The target, CcgAII protein from Betaproteobacteria: MNVEHEGFQESRWGDMCVSMAAEATRRCAQSYDLYVQMFSELVDLKVGGLPADIRARAIARAERWDYLSAEGRAKVQQELADGGYCSHGLDRACCPVGCGDQ

The starting nanobody: QVQLQESGGGLVQPGGSLRLSCAASGRTFNLGVMGWFRQAPGKGREFVASIGAYSGYTDYTDSVKGRFTISRDNAKNTMYLQMNNLKPEDTATYYCARGSFPPEEITEEDVDHWGQGTQVTVSS

A model of the two together, with the target as the first chain:
Amino acid sequence: MNVEHEGFQESRWGDMCVSMAAEATRRCAQSYDLYVQMFSELVDLKVGGLPADIRARAIARAERWDYLSAEGRAKVQQELADGGYCSHGLDRACCPVGCGDQ
Amino acid sequence: QVQLQESGGGLVQPGGSLRLSCAASGRTFNLGVMGWFRQAPGKGREFVASIGAYSGYTDYTDSVKGRFTISRDNAKNTMYLQMNNLKPEDTATYYCARGSFPPEEITEEDVDHWGQGTQVTVSS
């Protein structure tokens, strides 16, 4: 379901965010940082064609599910690399999906 | 394995302030959604406040809005609850809590790690 011009409905967008968060949770292999990346990418796809004011409203609502902009996600990945963590935000030796093998 | 340790509780007069801290340790860069719950004698554990890991989104139960402020310092793996204008009904054991993923609304069922609790008593 896409968010429409002039017809932006907070309730429908909230339901979509719940669905996108559930999908990201199923796919993130219990990595919170991968969850944030996947959820935020799903949001970006849904809002990418919206007028700026409607897109801003949709993104502000999505922050309830810890949305992070593409720029913010890139900064987090740099901080992870600088700190010796895997891209999933875990100590490489303790990553439940074996990120130490990547 | 995440370990949570609260501190900062105590006895305070009505109208006073306390700052609770929750220090976390573990092998993860980011602890996910964190929050505070409290339990008064004879009552169930109730939600107080929560904070997202990156967006800065916060949520509060109605009875503490405008008086309590949740914050976090991810570099220190520490979460805080600044409690101002404390009232006798705020008397409770306060628990630090961690959830793995943000729900639309956080509940006890969303919590996967609890601290041991710190007592806050508001009395003359």
């Amino acid at each position: 379901m896409n968010v429409e011009h002039e017809g932006f409905q907070e309730s429908r967008w909230g339901d979509m965010c719940v669905s996108m968060a559930a999908e990201a949770t199923r796919r993130c292999a219990q990595s919170y940082d991968l969850y944030v990346q996947m959820f935020s990418e799903l949001v970006d796809l849904k809002v990418g064609g919206l007028p700026a004011d409607i897109r801003a409203r949709a993104i502000a609502r999505a922050e309830r599910w810890d949305y992070l902009s593409a720029e913010g996600r890139a900064k987090v990945q740099q901080e992870l690399a600088d700190g010796g963590y895997c891209s999933h935000g875990l100590d490489r030796a303790c990553c439940p999906v074996g990120c130490g093998d990547q | 394995q995440v370990q949570l340790q609260e501190s900062g509780g105590g006895l305070v007069q009505p109208g006073g302030s306390l700052r609770l801290s929750c220090a976390a340790s573990g092998r993860t860069f980011n602890l996910g959604v964190m929050g505070w719950f409290r339990q008064a004698p004879g009552k169930g554990r109730e939600f107080v406040a929560s904070i997202g890991a990156y967006s800065g989104y916060t949520d509060y139960t109605d009875s503490v809005k405008g008086r309590f402020t949740i914050s976090r310092d991810n570099a220190k793996n520490t979460m805080y609850l600044q409690m101002n204008n404390l009232k006798p009904e705020d008397t409770a054991t306060y628990y630090c809590a961690r959830g793995s993923f943000p729900p639309e609304e956080i509940t006890e069922e969303d919590v996967d790690h609890w601290g041991q609790g710190t007592q806050v008593t508001v009395s003359s």

The site combined helical target residues, including Y32, D33, V36, E63 and R64, with loop residues such as D66, L68 and G89. All three nanobody CDRs reached it. Numbering runs sequentially along each chain, not by an antibody scheme. Every structure and effect below is a computed prediction, untested by experiment. Each variant was built on and compared with the incumbent, the best design up to then.

The first variant combined Y54E and S100T. In CDR2, Y54 had packed against target Y32, D33, V36, L68 and V76, hydrogen-bonding to D33 and, through its backbone, to D66; S100 in CDR3 only grazed target Y32. For binding, the pair was predicted to be highly detrimental. No reliable pose emerged. A carboxylate probably suited this partly hydrophobic, partly acidic pocket poorly, though the substitutions were not separated.

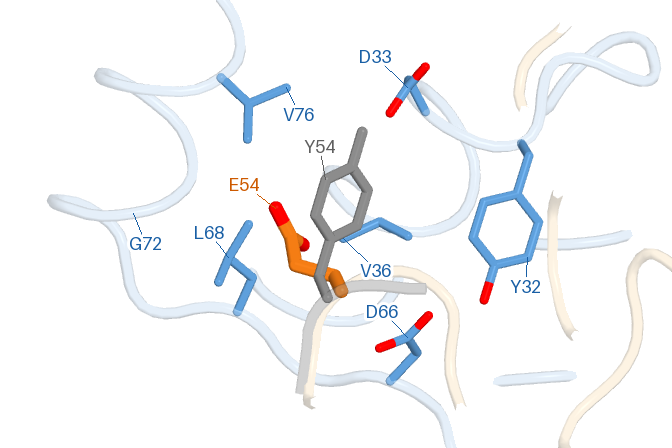
Y54E, overlaid on the earlier pose near target Y32, D33 and V36, with the old side chain gray, the new one orange and target residues blue. Each close-up shows one of several predicted models, with close polar atoms joined by dashes; some don't hold up in repeat predictions, and the text doesn't count them.

Next, Y54N came with F29W. In CDR1, F29 had rested on target L80, Y85 and G89, with a backbone hydrogen bond to G89. From what the model said, the pair likely diminished binding greatly. Again the complex could not be placed with confidence. Asparagine may have left too much of the tyrosine's pocket empty, but the bulkier tryptophan could also have contributed.

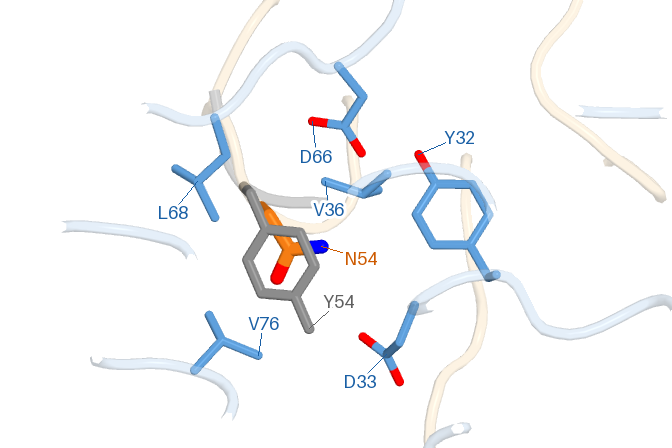
Y54N among target Y32, D33, V36 and L68.

F29G and F101G removed two rings, the second from CDR3, where it had lain against target T25, C28, Y32 and Y35. Predicted binding afterwards was about the same. The glycines barely reached the target, and binder T28 lost its hydrogen bond to target G89. Apparently neither ring was essential, despite all it touched.

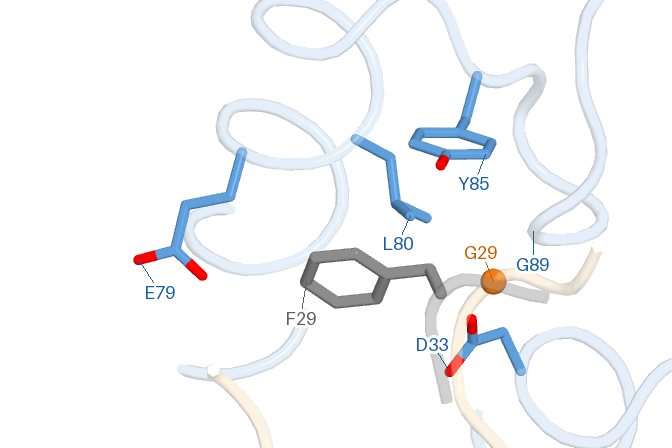
F29G beside target L80, Y85 and G89.

E105R reversed the charge of a CDR3 residue with no steady target contact. The variant's modelled grip was essentially no tighter or looser than before. Arginine found no lasting partner either, which probably explained the indifference, although binder R27 left target C94.

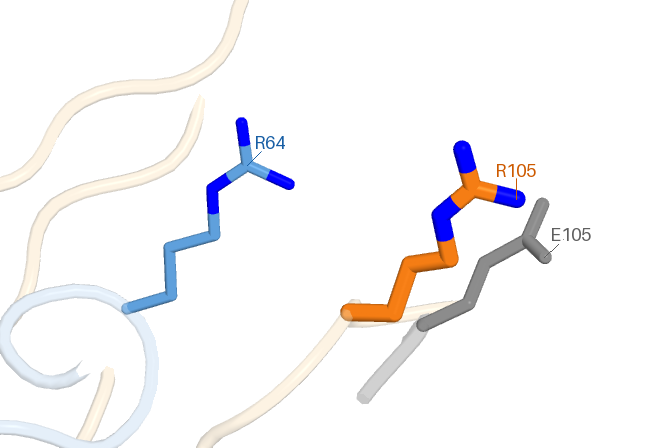
E105R with target R64.

Y57V was paired with E104G. In CDR2, Y57 had packed on target E63 and R64, while the backbone of E104 in CDR3 hydrogen-bonded to R64. For binding, this was predicted to be detrimental. Valine kept both packing partners, but G104 made no steady contact, and binder R27 again left target C94. Glycine may have loosened CDR3, though its effect was not isolated.

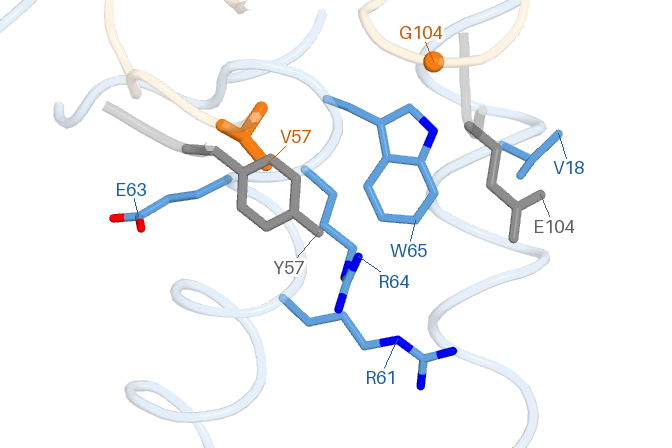
Y57V and E104G around target E63, R64 and W65.

A53R and E105K followed. In CDR2, A53 had touched target Y32 and made a backbone hydrogen bond to D66; E105 had no steady partner. According to the model, the pair likely enhanced binding, and both substitutions entered the incumbent. R53 kept alanine's contacts and K105 made none, but CDR1 shifted. Binder N30 gained hydrogen bonds to the backbone of target Q30 and Y32, F29 moved from target L80 to L90, and binder R27 and T28 lost contacts with target C94 and G89. Added positive charge may have suited the acidic site, but neither substitution could be credited alone.

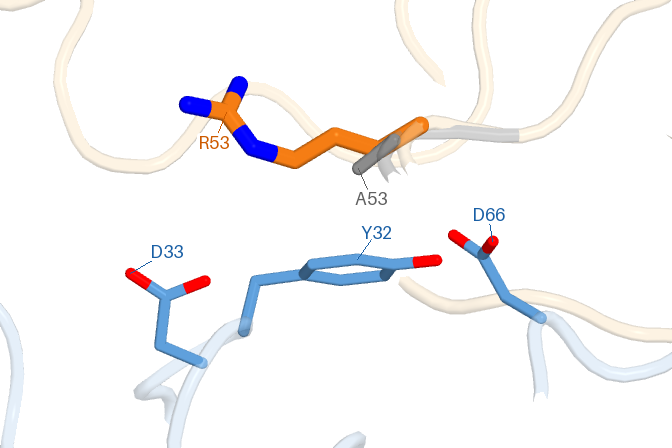
A53R near target Y32, D33 and D66.

S55F was then tried with F101S. In CDR2, S55 had nestled against target E63 and D66, hydrogen-bonding to both, while F101 lay across the target from T25 to Y35. Predicted binding was far weaker, with no dependable pose. Since glycine had been tolerated at 101, the likelier cause was a large ring forced into serine's small polar niche.

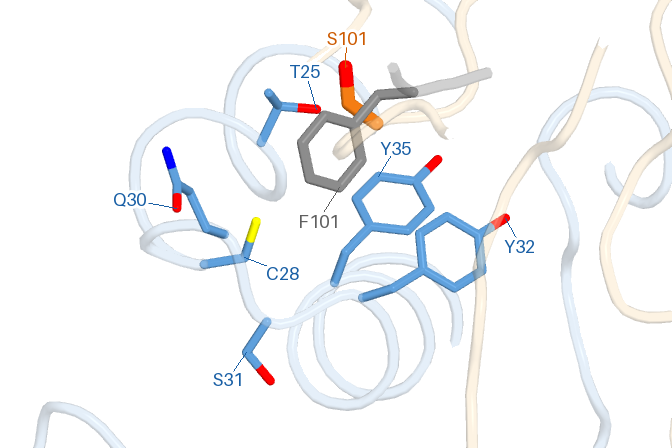
F101S facing target T25, C28, Y32 and Y35.

F29E put a charge on the residue that now leaned on target L90. The computed grip was about as tight as before. Glutamate made no steady contact, suggesting that the packing it replaced had been worth little.

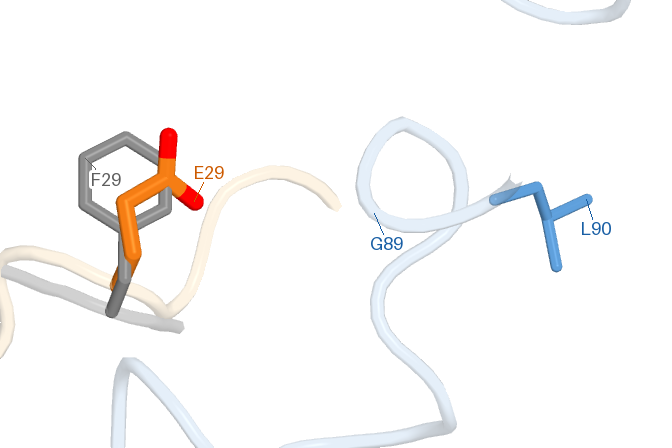
F29E near target G89 and L90.

S55A removed just the hydroxyl that had bonded to target D66 and the backbone of E63. For binding, it was predicted to be detrimental. Alanine retained the packing and its backbone bond to D66, so the missing side-chain hydrogen bonds were the probable cost.

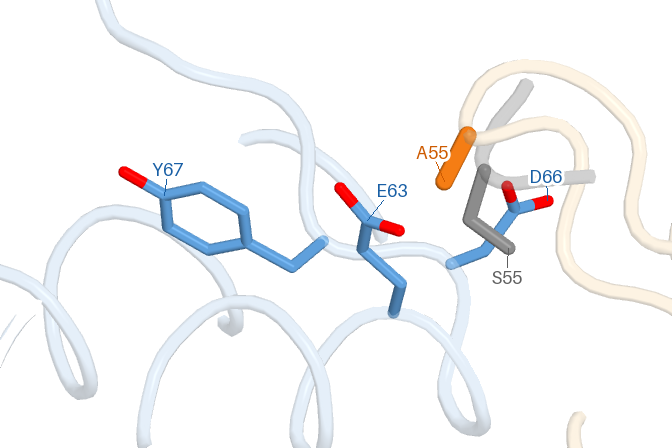
S55A beside target E63 and D66.

N30H and Y54H replaced the asparagine bonded to the target backbone at Q30 and Y32, and the tyrosine bonded to target D33. From the model, they likely diminished binding. H30 merely brushed target Y32 and H88. H54 kept target V36, L68 and the backbone bond to D66, but lost D33 and V76. The smaller ring seemed a partial stand-in, and either position could have contributed to the decline.

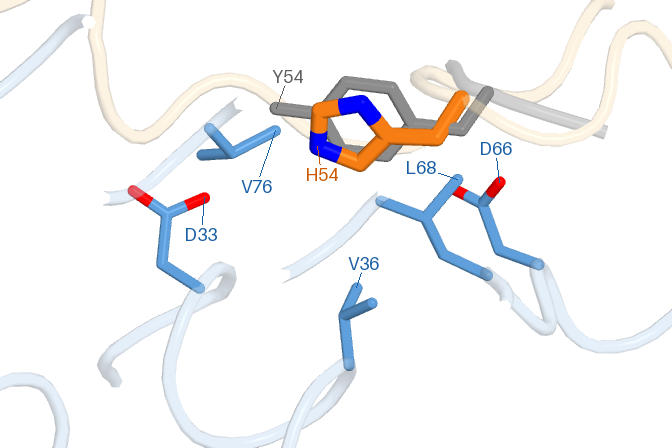
Y54H among target D33, V36, L68 and V76.

F29S and R53G shortened the side chains resting on target L90 and Y32, respectively. Binding was expected to be weaker. CDR1 regained much of its original hold around target G89, and S29 hydrogen-bonded to target D33, but binder N30 lost both its bonds and G53 no longer packed on target Y32. Given the earlier tolerance at 29, losing arginine was the more plausible cause.

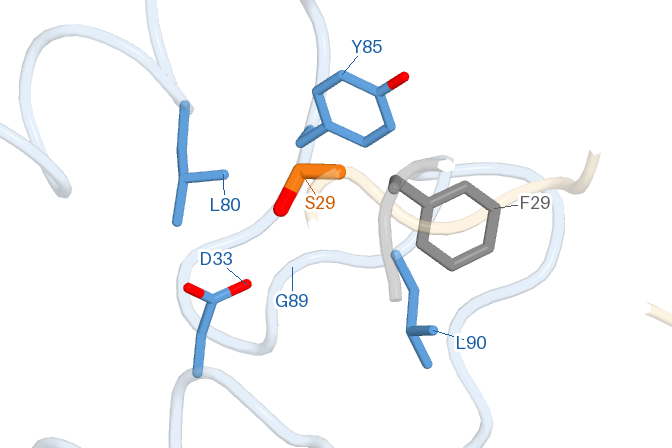
F29S near target D33, Y85 and G89.

F101L exchanged the ring spanning target T25, C28, Q30, S31, Y32 and Y35 for an aliphatic side chain. The modelled grip was roughly unchanged. Leucine packed only on T25, further evidence that this broad contact contributed little.

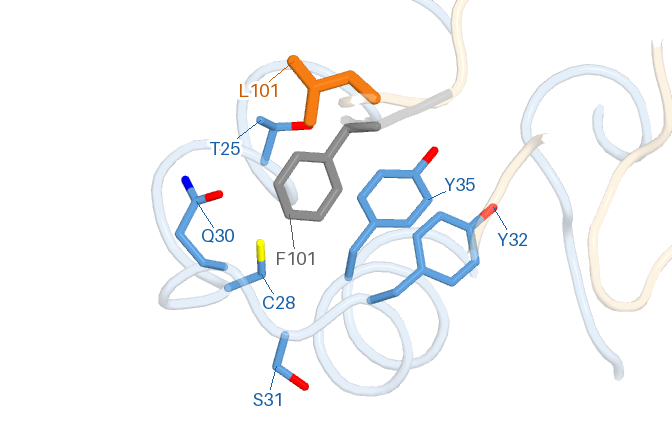
F101L facing target T25, C28 and Y35.

G32I enlarged a CDR1 glycine that had just grazed target Y32. For binding, it was predicted to be strongly detrimental. Isoleucine packed on that tyrosine, but binder N30 lost both hydrogen bonds to the target backbone. The branched side chain probably crowded the loop or disfavored a conformation that glycine allowed.

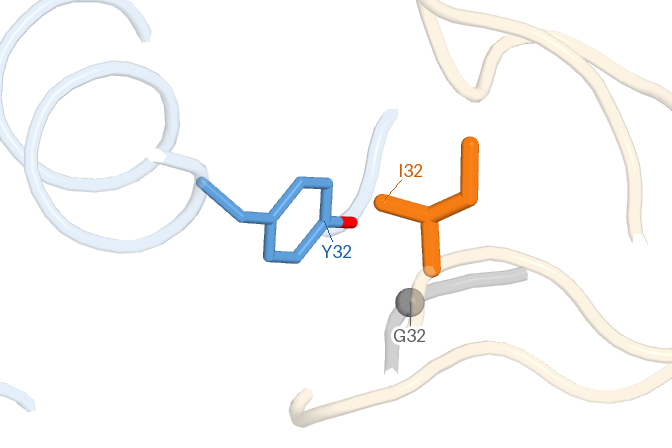
G32I next to target Y32.

Y54L, alone, replaced the tyrosine that bonded to target D33 and packed on V36, L68 and V76. The model indicated that it likely diminished binding severely, and gave no trustworthy pose. Hydrophobicity apparently could not replace the ring's shape and polar tip.

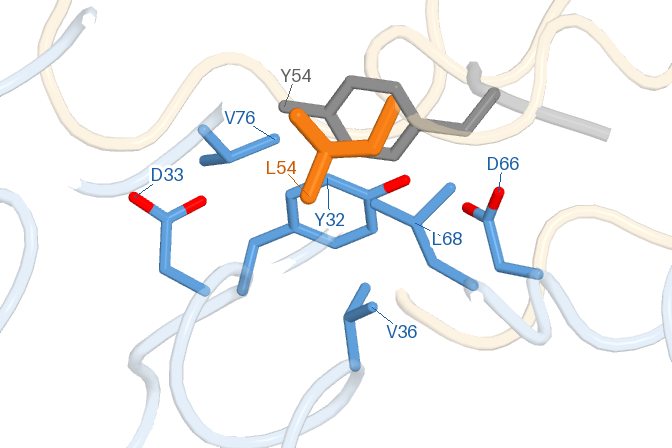
Y54L among target D33, V36, L68 and V76.

The same substitution was then combined with F29T, which removed the ring touching target L90. Predicted binding was far weaker. L54 packed on target Y32, V36 and V76 without bonding to D33 or D66, and T29 made a backbone bond to target Y32. Binder R53 lost its bond to target D66, and S55 let go of target E63. Leucine seemed to unseat its CDR2 neighbors, and threonine offered no rescue.

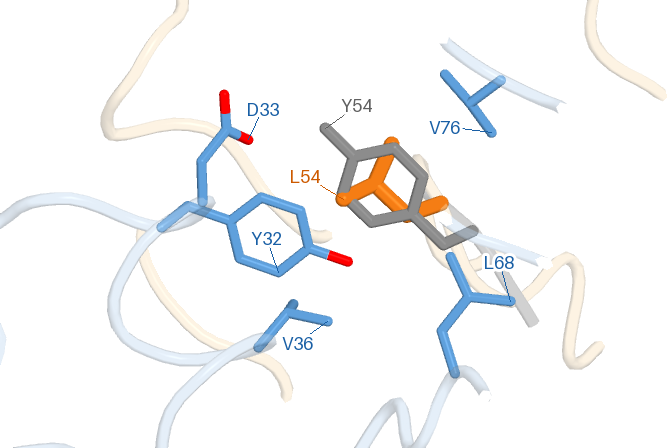
Y54L near target Y32, V36 and V76, with the old binder overlaid on the new pose.

V33R was joined by Y57V. In CDR1, V33 had barely met target Y32, while Y57 packed on target E63 and R64. The variant's predicted grip was tighter than before, and it became the incumbent. V57 kept both partners, and R33 sat near target R64 despite their like charges. Binder D59 gained a salt bridge to R64, Y54 gained packing on target D66 as S55 lost it, and P103 reached target W65. The salt bridge may have outweighed the repulsion. Because Y57V had also appeared in a variant predicted to be weaker, its own contribution remained uncertain.

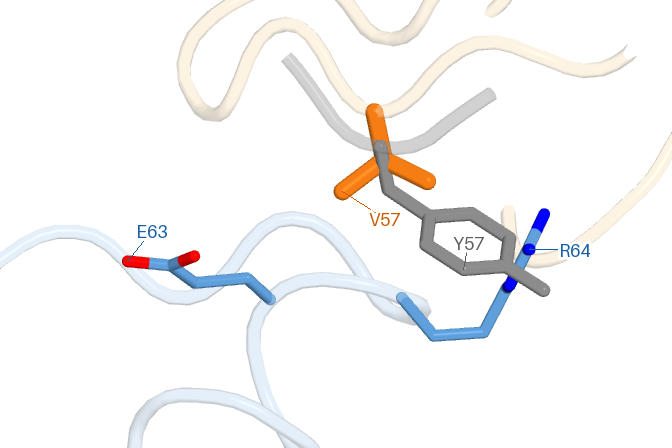
Y57V beside target E63 and R64.

G52V added a side chain to a CDR2 residue that had scarcely touched target D66. For binding, it was predicted to be beneficial, and it was kept. Valine packed on D66, binder R33 gained a hydrogen bond to the backbone of target R64, and P102 reached target A21. Binder R53 and S55 each gave up a hydrogen bond to target D66, so filling spare space apparently more than repaid those losses.

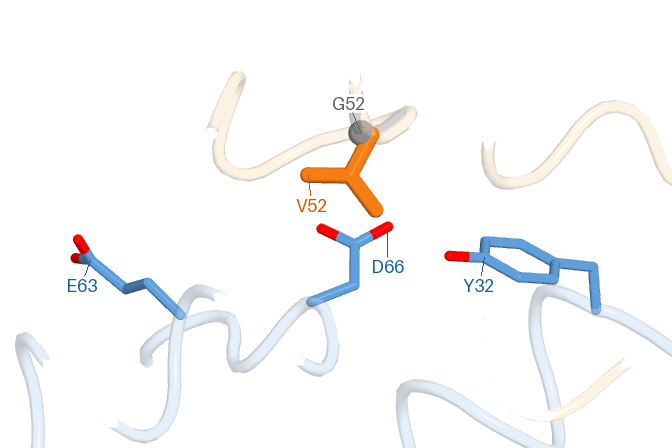
G52V near target Y32, E63 and D66.

That variant, carrying V33R, G52V, A53R, Y57V and E105K, was the overall best. It had a confidently modelled interface and was predicted to bind far better than the start.

Its sequence: QVQLQESGGGLVQPGGSLRLSCAASGRTFNLGRMGWFRQAPGKGREFVASIVRYSGVTDYTDSVKGRFTISRDNAKNTMYLQMNNLKPEDTATYYCARGSFPPEKITEEDVDHWGQGTQVTVSS

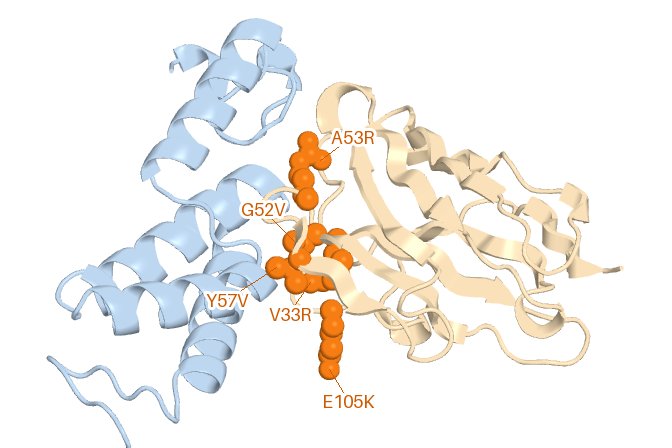
The final complex, target pale blue and binder pale orange, with side chains that differ from the start as orange spheres.

The predictions favored an interface centered on CDR2. Binder position 54 needed tyrosine, with its ring against target V36, L68 and V76 and its hydroxyl available to D33. Position 55 preferred a small hydrogen-bonding serine beside target E63, and 52 a compact valine against target D66. In CDR1, the model favored glycine at 32 and, less certainly, asparagine at 30 bonding to the target backbone. Arginines at 33 and 53 and the salt bridge from binder D59 to target R64 accompanied predicted gains, though none was tested alone. Positions 29, 101 and 105 were comparatively permissive. The changes to avoid were replacing Y54, removing the hydroxyl at 55, adding bulk at 32 or probably at 55, and possibly putting glycine at 53 or 104.